Mutating a minibinder against Liquorilactobacillus dUTPase

The binder covered a patch of Liquorilactobacillus dUTPase made of a tryptophan-bearing loop and the helices around it, a surface that mixed lysine and arginine with hydrophobic side chains. Nothing here was measured: every structure and every effect on binding was a computed prediction.

Target sequence: MQIKEMIDAARHFEGGVLVEGLAGEEKTAALYLELNNRLAILFSRAAAEKETAALLESYCDVLCAFFRVGNHQKWTYLMLLSDEQIEQLQHKWVSRSLAKLFMILQQQLNKSFFERQNRPFQHAWHLLLKFGLVELGFTPAQIEEEYFDKFRNEFNQPKY

Starting binder, 70 residues: SSPRVEEAARRVADWLKANPNASGEEKAAFFRRVTAELGLDQELKNEVKDLLEDDPQVSTSVYQIGAYEL

A model of the two together, with the target as the first chain:
């Protein structure tokens, strides 16, 4: 999975929350809240059993928001996984409660924000990857194609 | 499930019920210790978590353990 290229693309993403003029904890909080908003949309679509295209779109919106937090905090070096590590996620425990899964995602992200800890951030990241690849059943190729398509569409938007 | 899986689930559930204020890190550390002592591979660890998920008193704690085990 081309995580490094996805991280680099997110540095130039202009479609999320505007943080220009924000500094310190205010900027950090705004980026975490954008990620929380995208996670809430993904939960709602998954709970409503929306079709693959709608789930994949929302999942990639979460990825972009996650990478923006990582870029801001300078924790993206912890987000890189080898192909072997991605493969190992396929064998990890599959939980049955969508709501409890998203509560733990939020808990770990909040812990990383309030305690300024990169380990809870990494736990949430690995949990999100497992959710997409194992529980939603997306392939790395499907995620990459959808993710990078966001940036192609941005350049093709009419200017009014 | 195997007798080792059943024993691991019992030990972890009993400990979680006795330690409701333990951190997610402490819960995961105890799970790792029990499953290592009983020689459980990843497949058997997953079965332990399945059994723990069925116990409503500890079900939320197993989600914390799951996050730390990734």
């Amino acid at each position: 999975m081309q995580i490094k290229e996805m991280i680099d693309a997110a540095r130039h993403f202009e479609g999320g929350v505007l943080v220009e003029g924000l500094a310190g904890e205010e900027k950090t909080a705004a980026l975490y809240l954008e990620l929380n908003n995208r996670l809430a949309i993904l939960f709602s679509r998954a709970a409503a059993e929306k079709e693959t295209a709608a789930l994949l779109e929302s999942y990639c919106d979460v990825l972009c928001a996650f990478f923006r937090v990582g870029n801001h905090q300078k924790w993206t070096y912890l987000m890189l996984l080898s192909d072997e590590q991605i493969e190992q996620l396929q064998h990890k425990w599959v939980s049955r409660s969508l709501a409890k899964l998203f509560m733990i995602l939020q808990q770990q992200l909040n812990k990383s924000f309030f305690e300024r800890q990169n380990r809870p951030f990494q736990h949430a990241w690995h949990l999100l990857l497992k959710f997409g690849l194992v529980e939603l059943g997306f392939t790395p190729a499907q995620i990459e194609e959808e993710y990078f398509d966001k940036f192609r569409n941005e350049f093709n938007q009419p200017k009014y | 499930s195997s007798p080792r899986v059943e024993e691991a689930a019992r030990r972890v559930a009993d400990w979680l019920k006795a330690n409701p204020n333990a951190s997610g890190e402490e819960k995961a550390a105890f799970f790792r210790r029990v499953t290592a002592e009983l020689g459980l591979d990843q497949e058997l660890k997953n079965e332990v978590k399945d059994l723990l998920e069925d116990d409503p008193q500890v079900s939320t704690s197993v989600y914390q353990i799951g996050a730390y085990e990734l």

The binder's third helix lay along the target loop, from Lys92 to Arg96, while its fourth helix and tail reached toward the target's Lys100, Ile104 and Leu127. Each mutant was built from, and compared with, the best design at that point, called the parent.

Mutant 1. In the calculations, p.Lys49Val appeared to compromise binding. The binder's Lys49, in helix 3, had rested against the target's Trp93, and valine still did. However, binder residues Asp50, Glu53 and Val62 lost their contacts with that tryptophan, while Ala67 gained one with the target's Gln108. A short, branched side chain may have supported the arrangement around the ring less well than lysine's long stem. The starting design remained the parent.

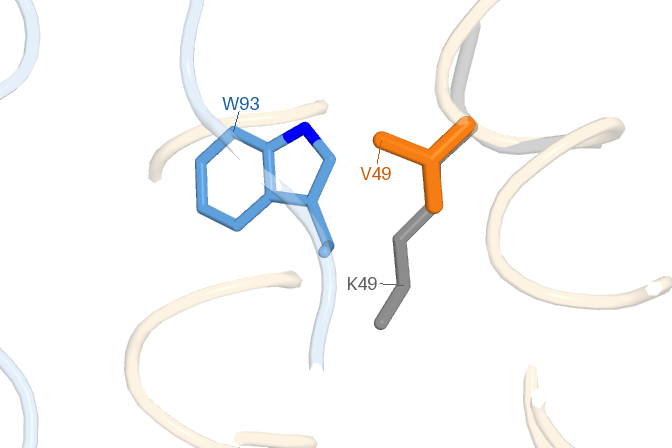
The p.Lys49Val site beside target Trp93, with the old side chain in gray, the new one in orange and target residues in blue. Only one of the repeated predictions is pictured each time, with dashes for its possible hydrogen bonds; some don't hold up in repeat predictions, and the text doesn't count them.

Mutant 2. Per the model, p.Gly66Asp probably boosted affinity for the target. Glycine, in helix 4, had only grazed the target's Trp93. Aspartate settled against the ring and formed a salt bridge with the target's Lys130, so the gain plausibly came from filling a gap with a charge that complemented its surroundings. This mutant became the parent.

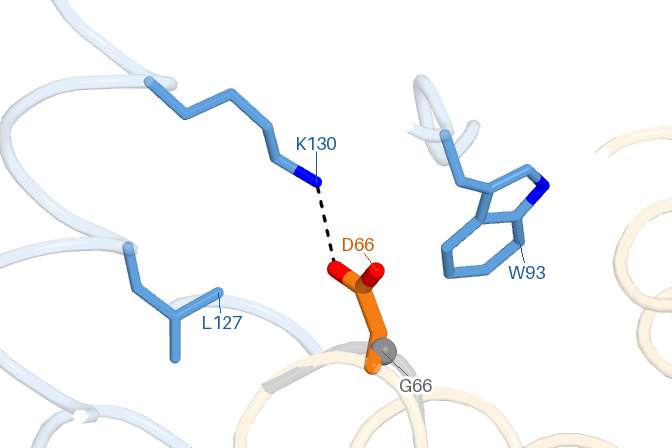
The p.Gly66Asp site with target Trp93, Leu127 and Lys130.

Mutant 3. The p.Ser59Ile variant showed much poorer predicted binding. The binder's Ser59, in helix 4, had hydrogen-bonded to the target's Lys100, which isoleucine could only lean against. Despite new contacts from Asp50 and Glu53, the binder also lost the hydrogen bonds from Gln42 to target Lys92 and from Asn46 to the loop backbone. Replacing a small hydroxyl with hydrocarbon bulk seemed to disturb the fit well beyond the site, and serine was kept.

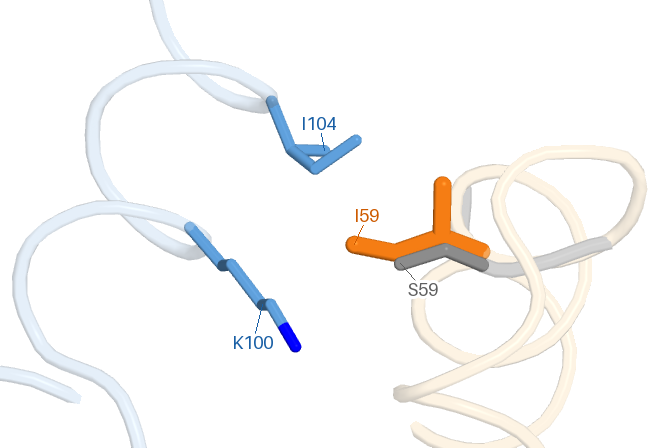
The p.Ser59Ile site with target Lys100 and Ile104, the old binder superposed on the new pose.

Mutant 4. Variant p.Asp50Ala gave a predicted affinity gain. The binder's Asp50, in helix 3, had hydrogen-bonded to the target's Trp93, whereas alanine only skimmed Trp93 and Arg96. Contacts with the target's Lys92 were redistributed: binder Asn46 now touched it and Asp66 added a salt bridge and a backbone hydrogen bond, while Gln42 and Leu70 let go. Binder Tyr63 also left target Ile104. Alanine suits a helix and avoids the cost of stripping water from a carboxylate, which, with the new bonds, may have outweighed the losses. The mutation joined Asp66 in the parent.

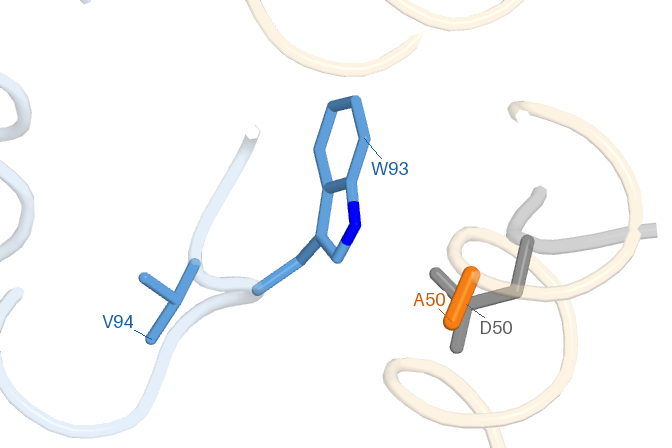
The p.Asp50Ala site with target Trp93 and Val94.

Mutant 5. The sequence containing p.Leu70Ile was predicted to bind the target more loosely. At the binder's C-terminus, leucine had nestled against the target's Leu89 and His126. Isoleucine kept both and also reached Leu81, so the contacts did not explain the decline. Leucine stayed.

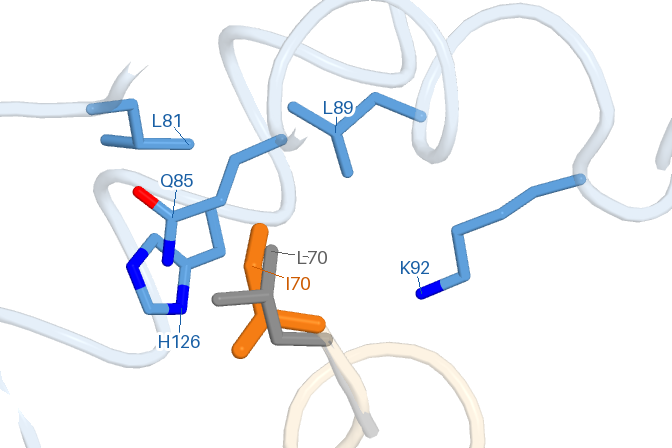
The p.Leu70Ile site with target Leu81, Gln85, Leu89, Lys92 and His126.

Mutant 6. In the calculations, p.Glu69Asp appeared to weaken binding. This tail residue hydrogen-bonded to the target's Lys92 through its own backbone, both before and after the change. The one loss was nearby, between binder Ala67 and target Leu127, hinting that the shorter acid altered how the end of helix 4 sat. The mutation was dropped.

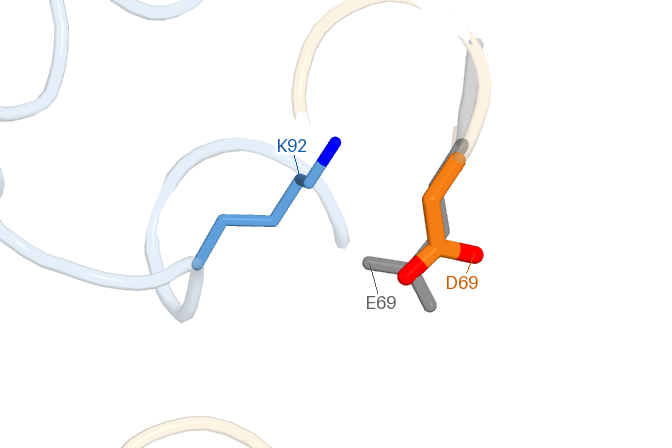
The p.Glu69Asp site with target Lys92.

Mutant 7. Per the model, p.Asn46Tyr probably lowered affinity sharply. The binder's Asn46, in helix 3, had hydrogen-bonded to the backbone of the target's His91 and Trp93 while lying against Lys92 and Trp93. With tyrosine, the complex could not be placed reliably, so no new contacts could be read. A large ring presumably could not replace a compact amide so close to the target's main chain. The parent was unchanged.

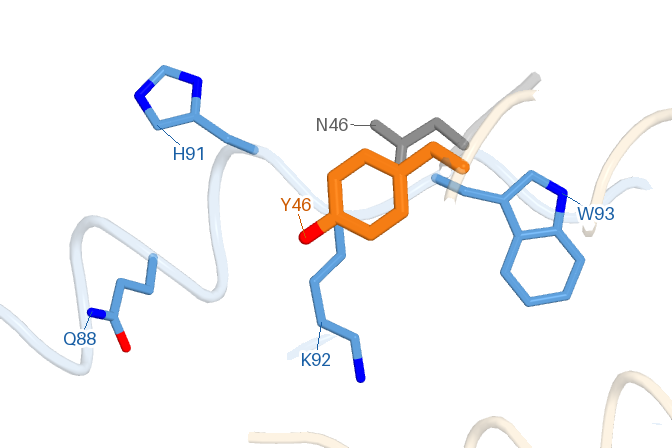
The p.Asn46Tyr site with target Gln88, His91, Lys92 and Trp93.

Mutant 8. The p.Val62Ala variant showed poorer predicted binding. Both valine and alanine, in helix 4, touched the target's Trp93, but alanine offered less hydrophobic surface to the ring. A separate salt bridge, from binder Glu25 to target Arg119, also disappeared. Either could have contributed, and valine was retained.

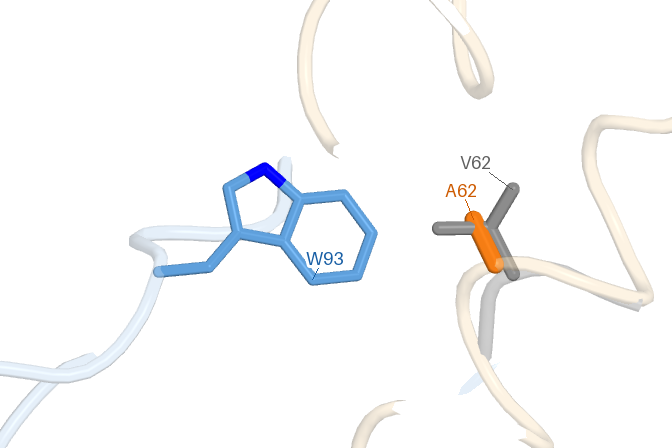
The p.Val62Ala site with target Trp93.

Mutant 9. Combining p.Lys49Arg and p.Glu53Asp gave a large predicted affinity loss. Arginine kept position 49 against the target's Trp93 but brought its positive charge near the target's Lys92. Farther along helix 3, Glu53 had held the target's Arg96 through a salt bridge, a hydrogen bond to its backbone and close packing; aspartate, one carbon shorter, touched only Trp93. Repulsion and lost reach were both plausible causes, and this pairing could not separate them. Neither mutation was kept.

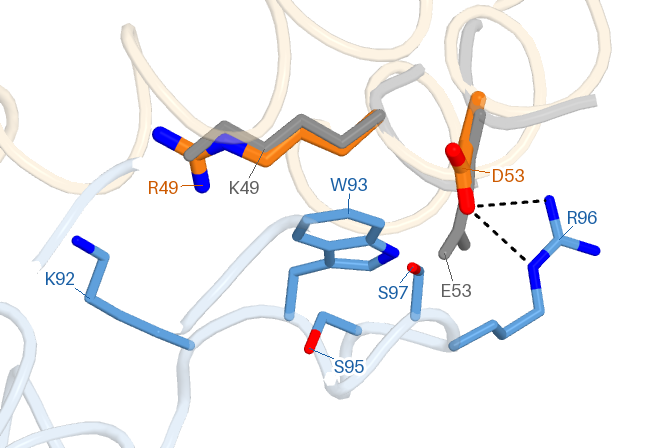
The p.Lys49Arg and p.Glu53Asp sites with target Lys92, Trp93, Ser95, Arg96 and Ser97.

Mutant 10. The sequence containing p.Glu25Arg and p.Tyr63Trp was predicted to bind far more loosely. In helix 2, arginine turned a salt bridge with the target's Arg119 into a meeting of like charges. In helix 4, Tyr63 had fitted among the target's Trp93, Ser95, Ser97, Lys100 and Leu101, hydrogen-bonding to the backbone of Arg96 and Ser97. Tryptophan reached target Ile104 and Leu127 but gave up those bonds, and binder Glu53 no longer lay against Arg96. Either mutation could have been responsible, and both were discarded.

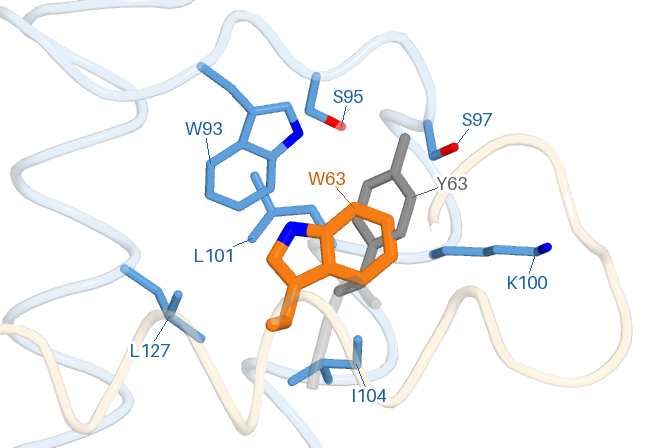
The p.Tyr63Trp site with target Trp93, Ser95, Ser97, Lys100, Leu101, Ile104 and Leu127.

Mutant 11. In the calculations, p.Tyr63Thr appeared to compromise binding severely. Threonine touched only the target's Ile104, abandoning the tyrosine's pocket and its hydrogen bonds to the loop. Binder Asp66 also lost its bonds to target Lys92, although Gln42 and Leu70 regained that lysine. With position 63 changed alone, the result suggested that the site needed both the ring's bulk and a hydroxyl held far enough out to reach the backbone. Tyrosine remained.

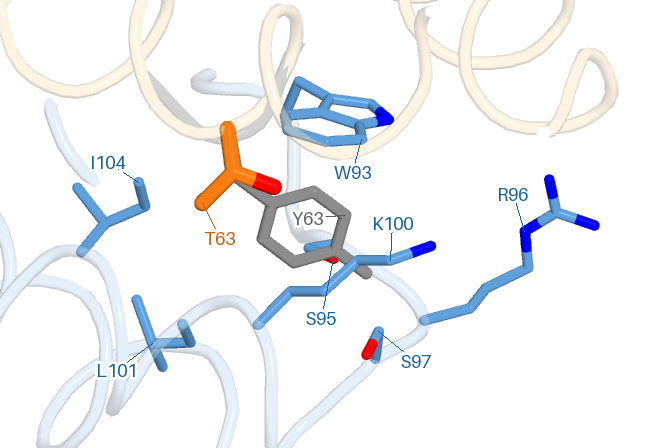
The p.Tyr63Thr site with target Trp93, Ser95, Arg96, Ser97, Lys100, Leu101 and Ile104.

Mutant 12. Per the model, p.Glu53Trp probably lowered affinity a great deal. No dependable binding geometry emerged for this mutant. Tryptophan lacked the negative charge that had paired binder Glu53 with the target's Arg96, and its bulk may have crowded the loop. Glutamate was kept.

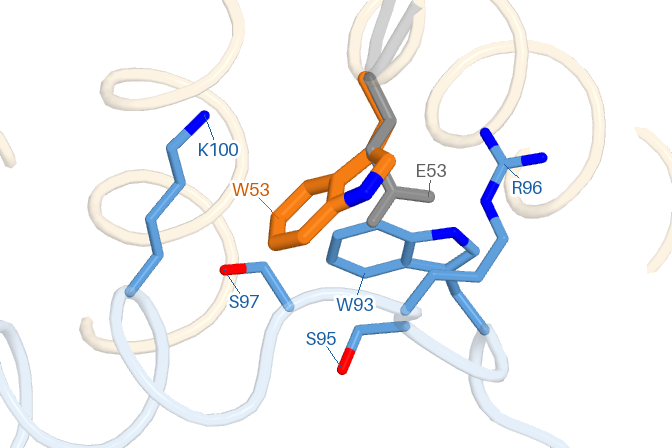
The p.Glu53Trp variant superposed on the parent's pose, with target Trp93, Ser95, Arg96, Ser97 and Lys100.

Mutant 13. The p.Thr60Ser variant showed poorer predicted binding. The binder's Thr60, in helix 4, had made only glancing contact with the target's Lys100 and Ile104, and serine brushed Lys100 alone. Losing the methyl group perhaps removed a little useful hydrophobic cover, though such faint contacts were thin evidence. The parent stood.

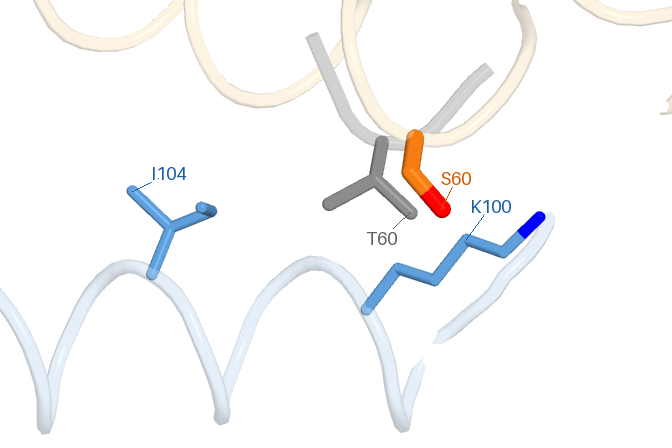
The p.Thr60Ser site with target Lys100 and Ile104.

Mutant 14. Variant p.Asn46Ile gave a large predicted affinity loss. Isoleucine still lay against the target's Lys92 and Trp93, but its side chain could not hydrogen-bond to the loop backbone. Binder Gln42 also parted from target His91, and Glu69 lost its backbone bond to Lys92. Together with the tyrosine result, this suggested that the amide's hydrogen bonds mattered more than simply occupying the space. Asparagine stayed.

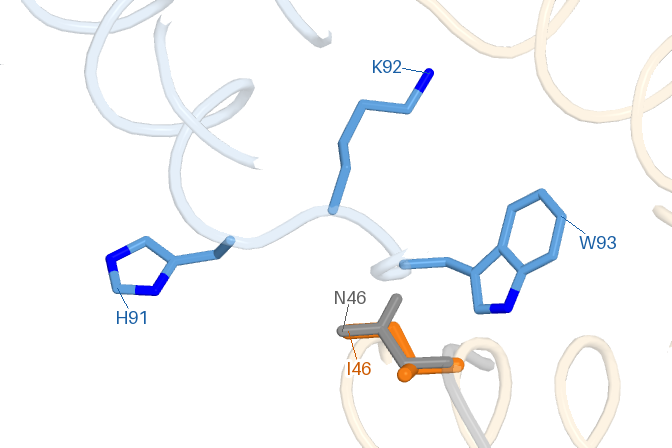
The p.Asn46Ile site with target His91, Lys92 and Trp93.

Mutant 15. The sequence containing p.Lys49Tyr and p.Thr60Ile was predicted to bind more tightly. Tyrosine kept the contact with the target's Trp93, now offering an aromatic face and removing a positive charge from beside a basic loop. Isoleucine turned threonine's glancing approach into real packing against target Lys100 and Ile104. The gain came even though binder Asp66 now sat near the like-charged target Glu135. Neither mutation was tested alone, so the credit belonged to the pair, and both entered the parent.

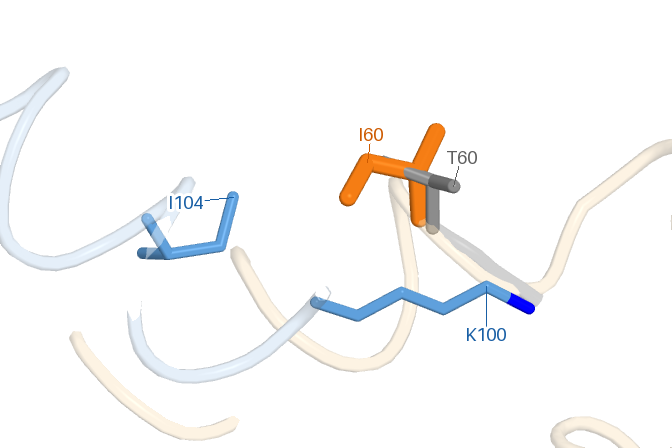
The p.Thr60Ile site with target Lys100 and Ile104.

Mutant 16. In the calculations, p.Glu53Trp with p.Tyr63Val appeared to compromise binding severely. The binder shifted on the target. Its Trp53 took over much of the tyrosine's former site, touching target Trp93, Ser95, Lys100 and Leu101 as well as Ile104 and Leu127, while Val63 met His123. Despite new hydrogen bonds to Ser95 and Lys100, both positions lost their hold on Arg96, and binder Asn46 came away from Trp93. Broad hydrophobic contact apparently did not make up for the original polar network. Neither mutation was carried forward.

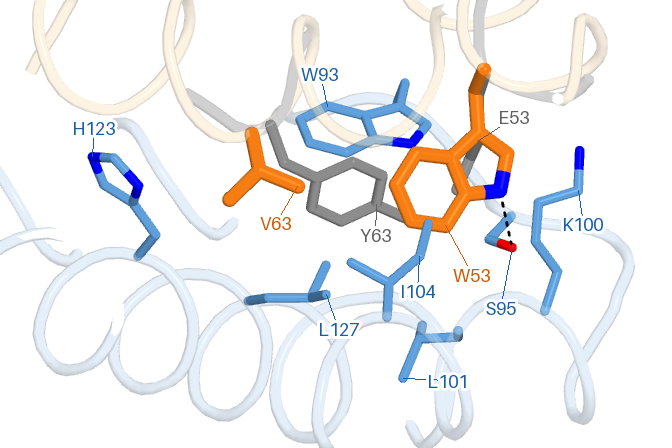
The p.Glu53Trp and p.Tyr63Val sites with target Trp93, Ser95, Lys100, Leu101, Ile104, His123 and Leu127, the old binder superposed on the new pose.

The best design overall was mutant 15, carrying p.Lys49Tyr, p.Asp50Ala, p.Thr60Ile and p.Gly66Asp. It was predicted to bind far better than the starting design, with a confidently modelled interface.

Final binder: SSPRVEEAARRVADWLKANPNASGEEKAAFFRRVTAELGLDQELKNEVYALLEDDPQVSISVYQIDAYEL

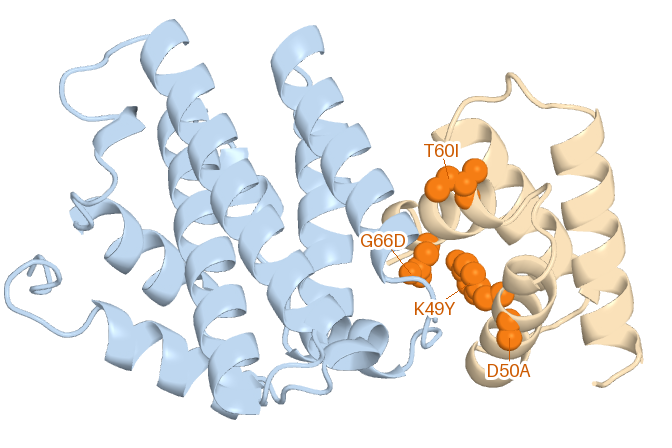
The whole final complex, with the target in pale blue, the binder in pale orange and the side chains that differ from the start as orange spheres.

For this target, the predictions favored a binder that surrounded Trp93 and made precise polar contacts with the loop on either side. The binder positions that carried the interface were a compact amide at 46 and a tyrosine at 63 for the loop backbone, a full-length acid at 53 for target Arg96, and a small hydroxyl at 59 for target Lys100. Around that core, they favored aspartate at 66 for target Lys92 and Lys130, alanine at 50, valine at 62, and the original Glu69 and Leu70. Tyrosine at 49 and isoleucine at 60 were favored as a pair. The changes to avoid were hydrophobic replacements at 46, 53 and 59, loss of the tyrosine at 63, and smaller side chains at 49, 60 and 62. Arginine beside the target's Lys92 or Arg119 also looked unfavorable, although it was only tested alongside other mutations.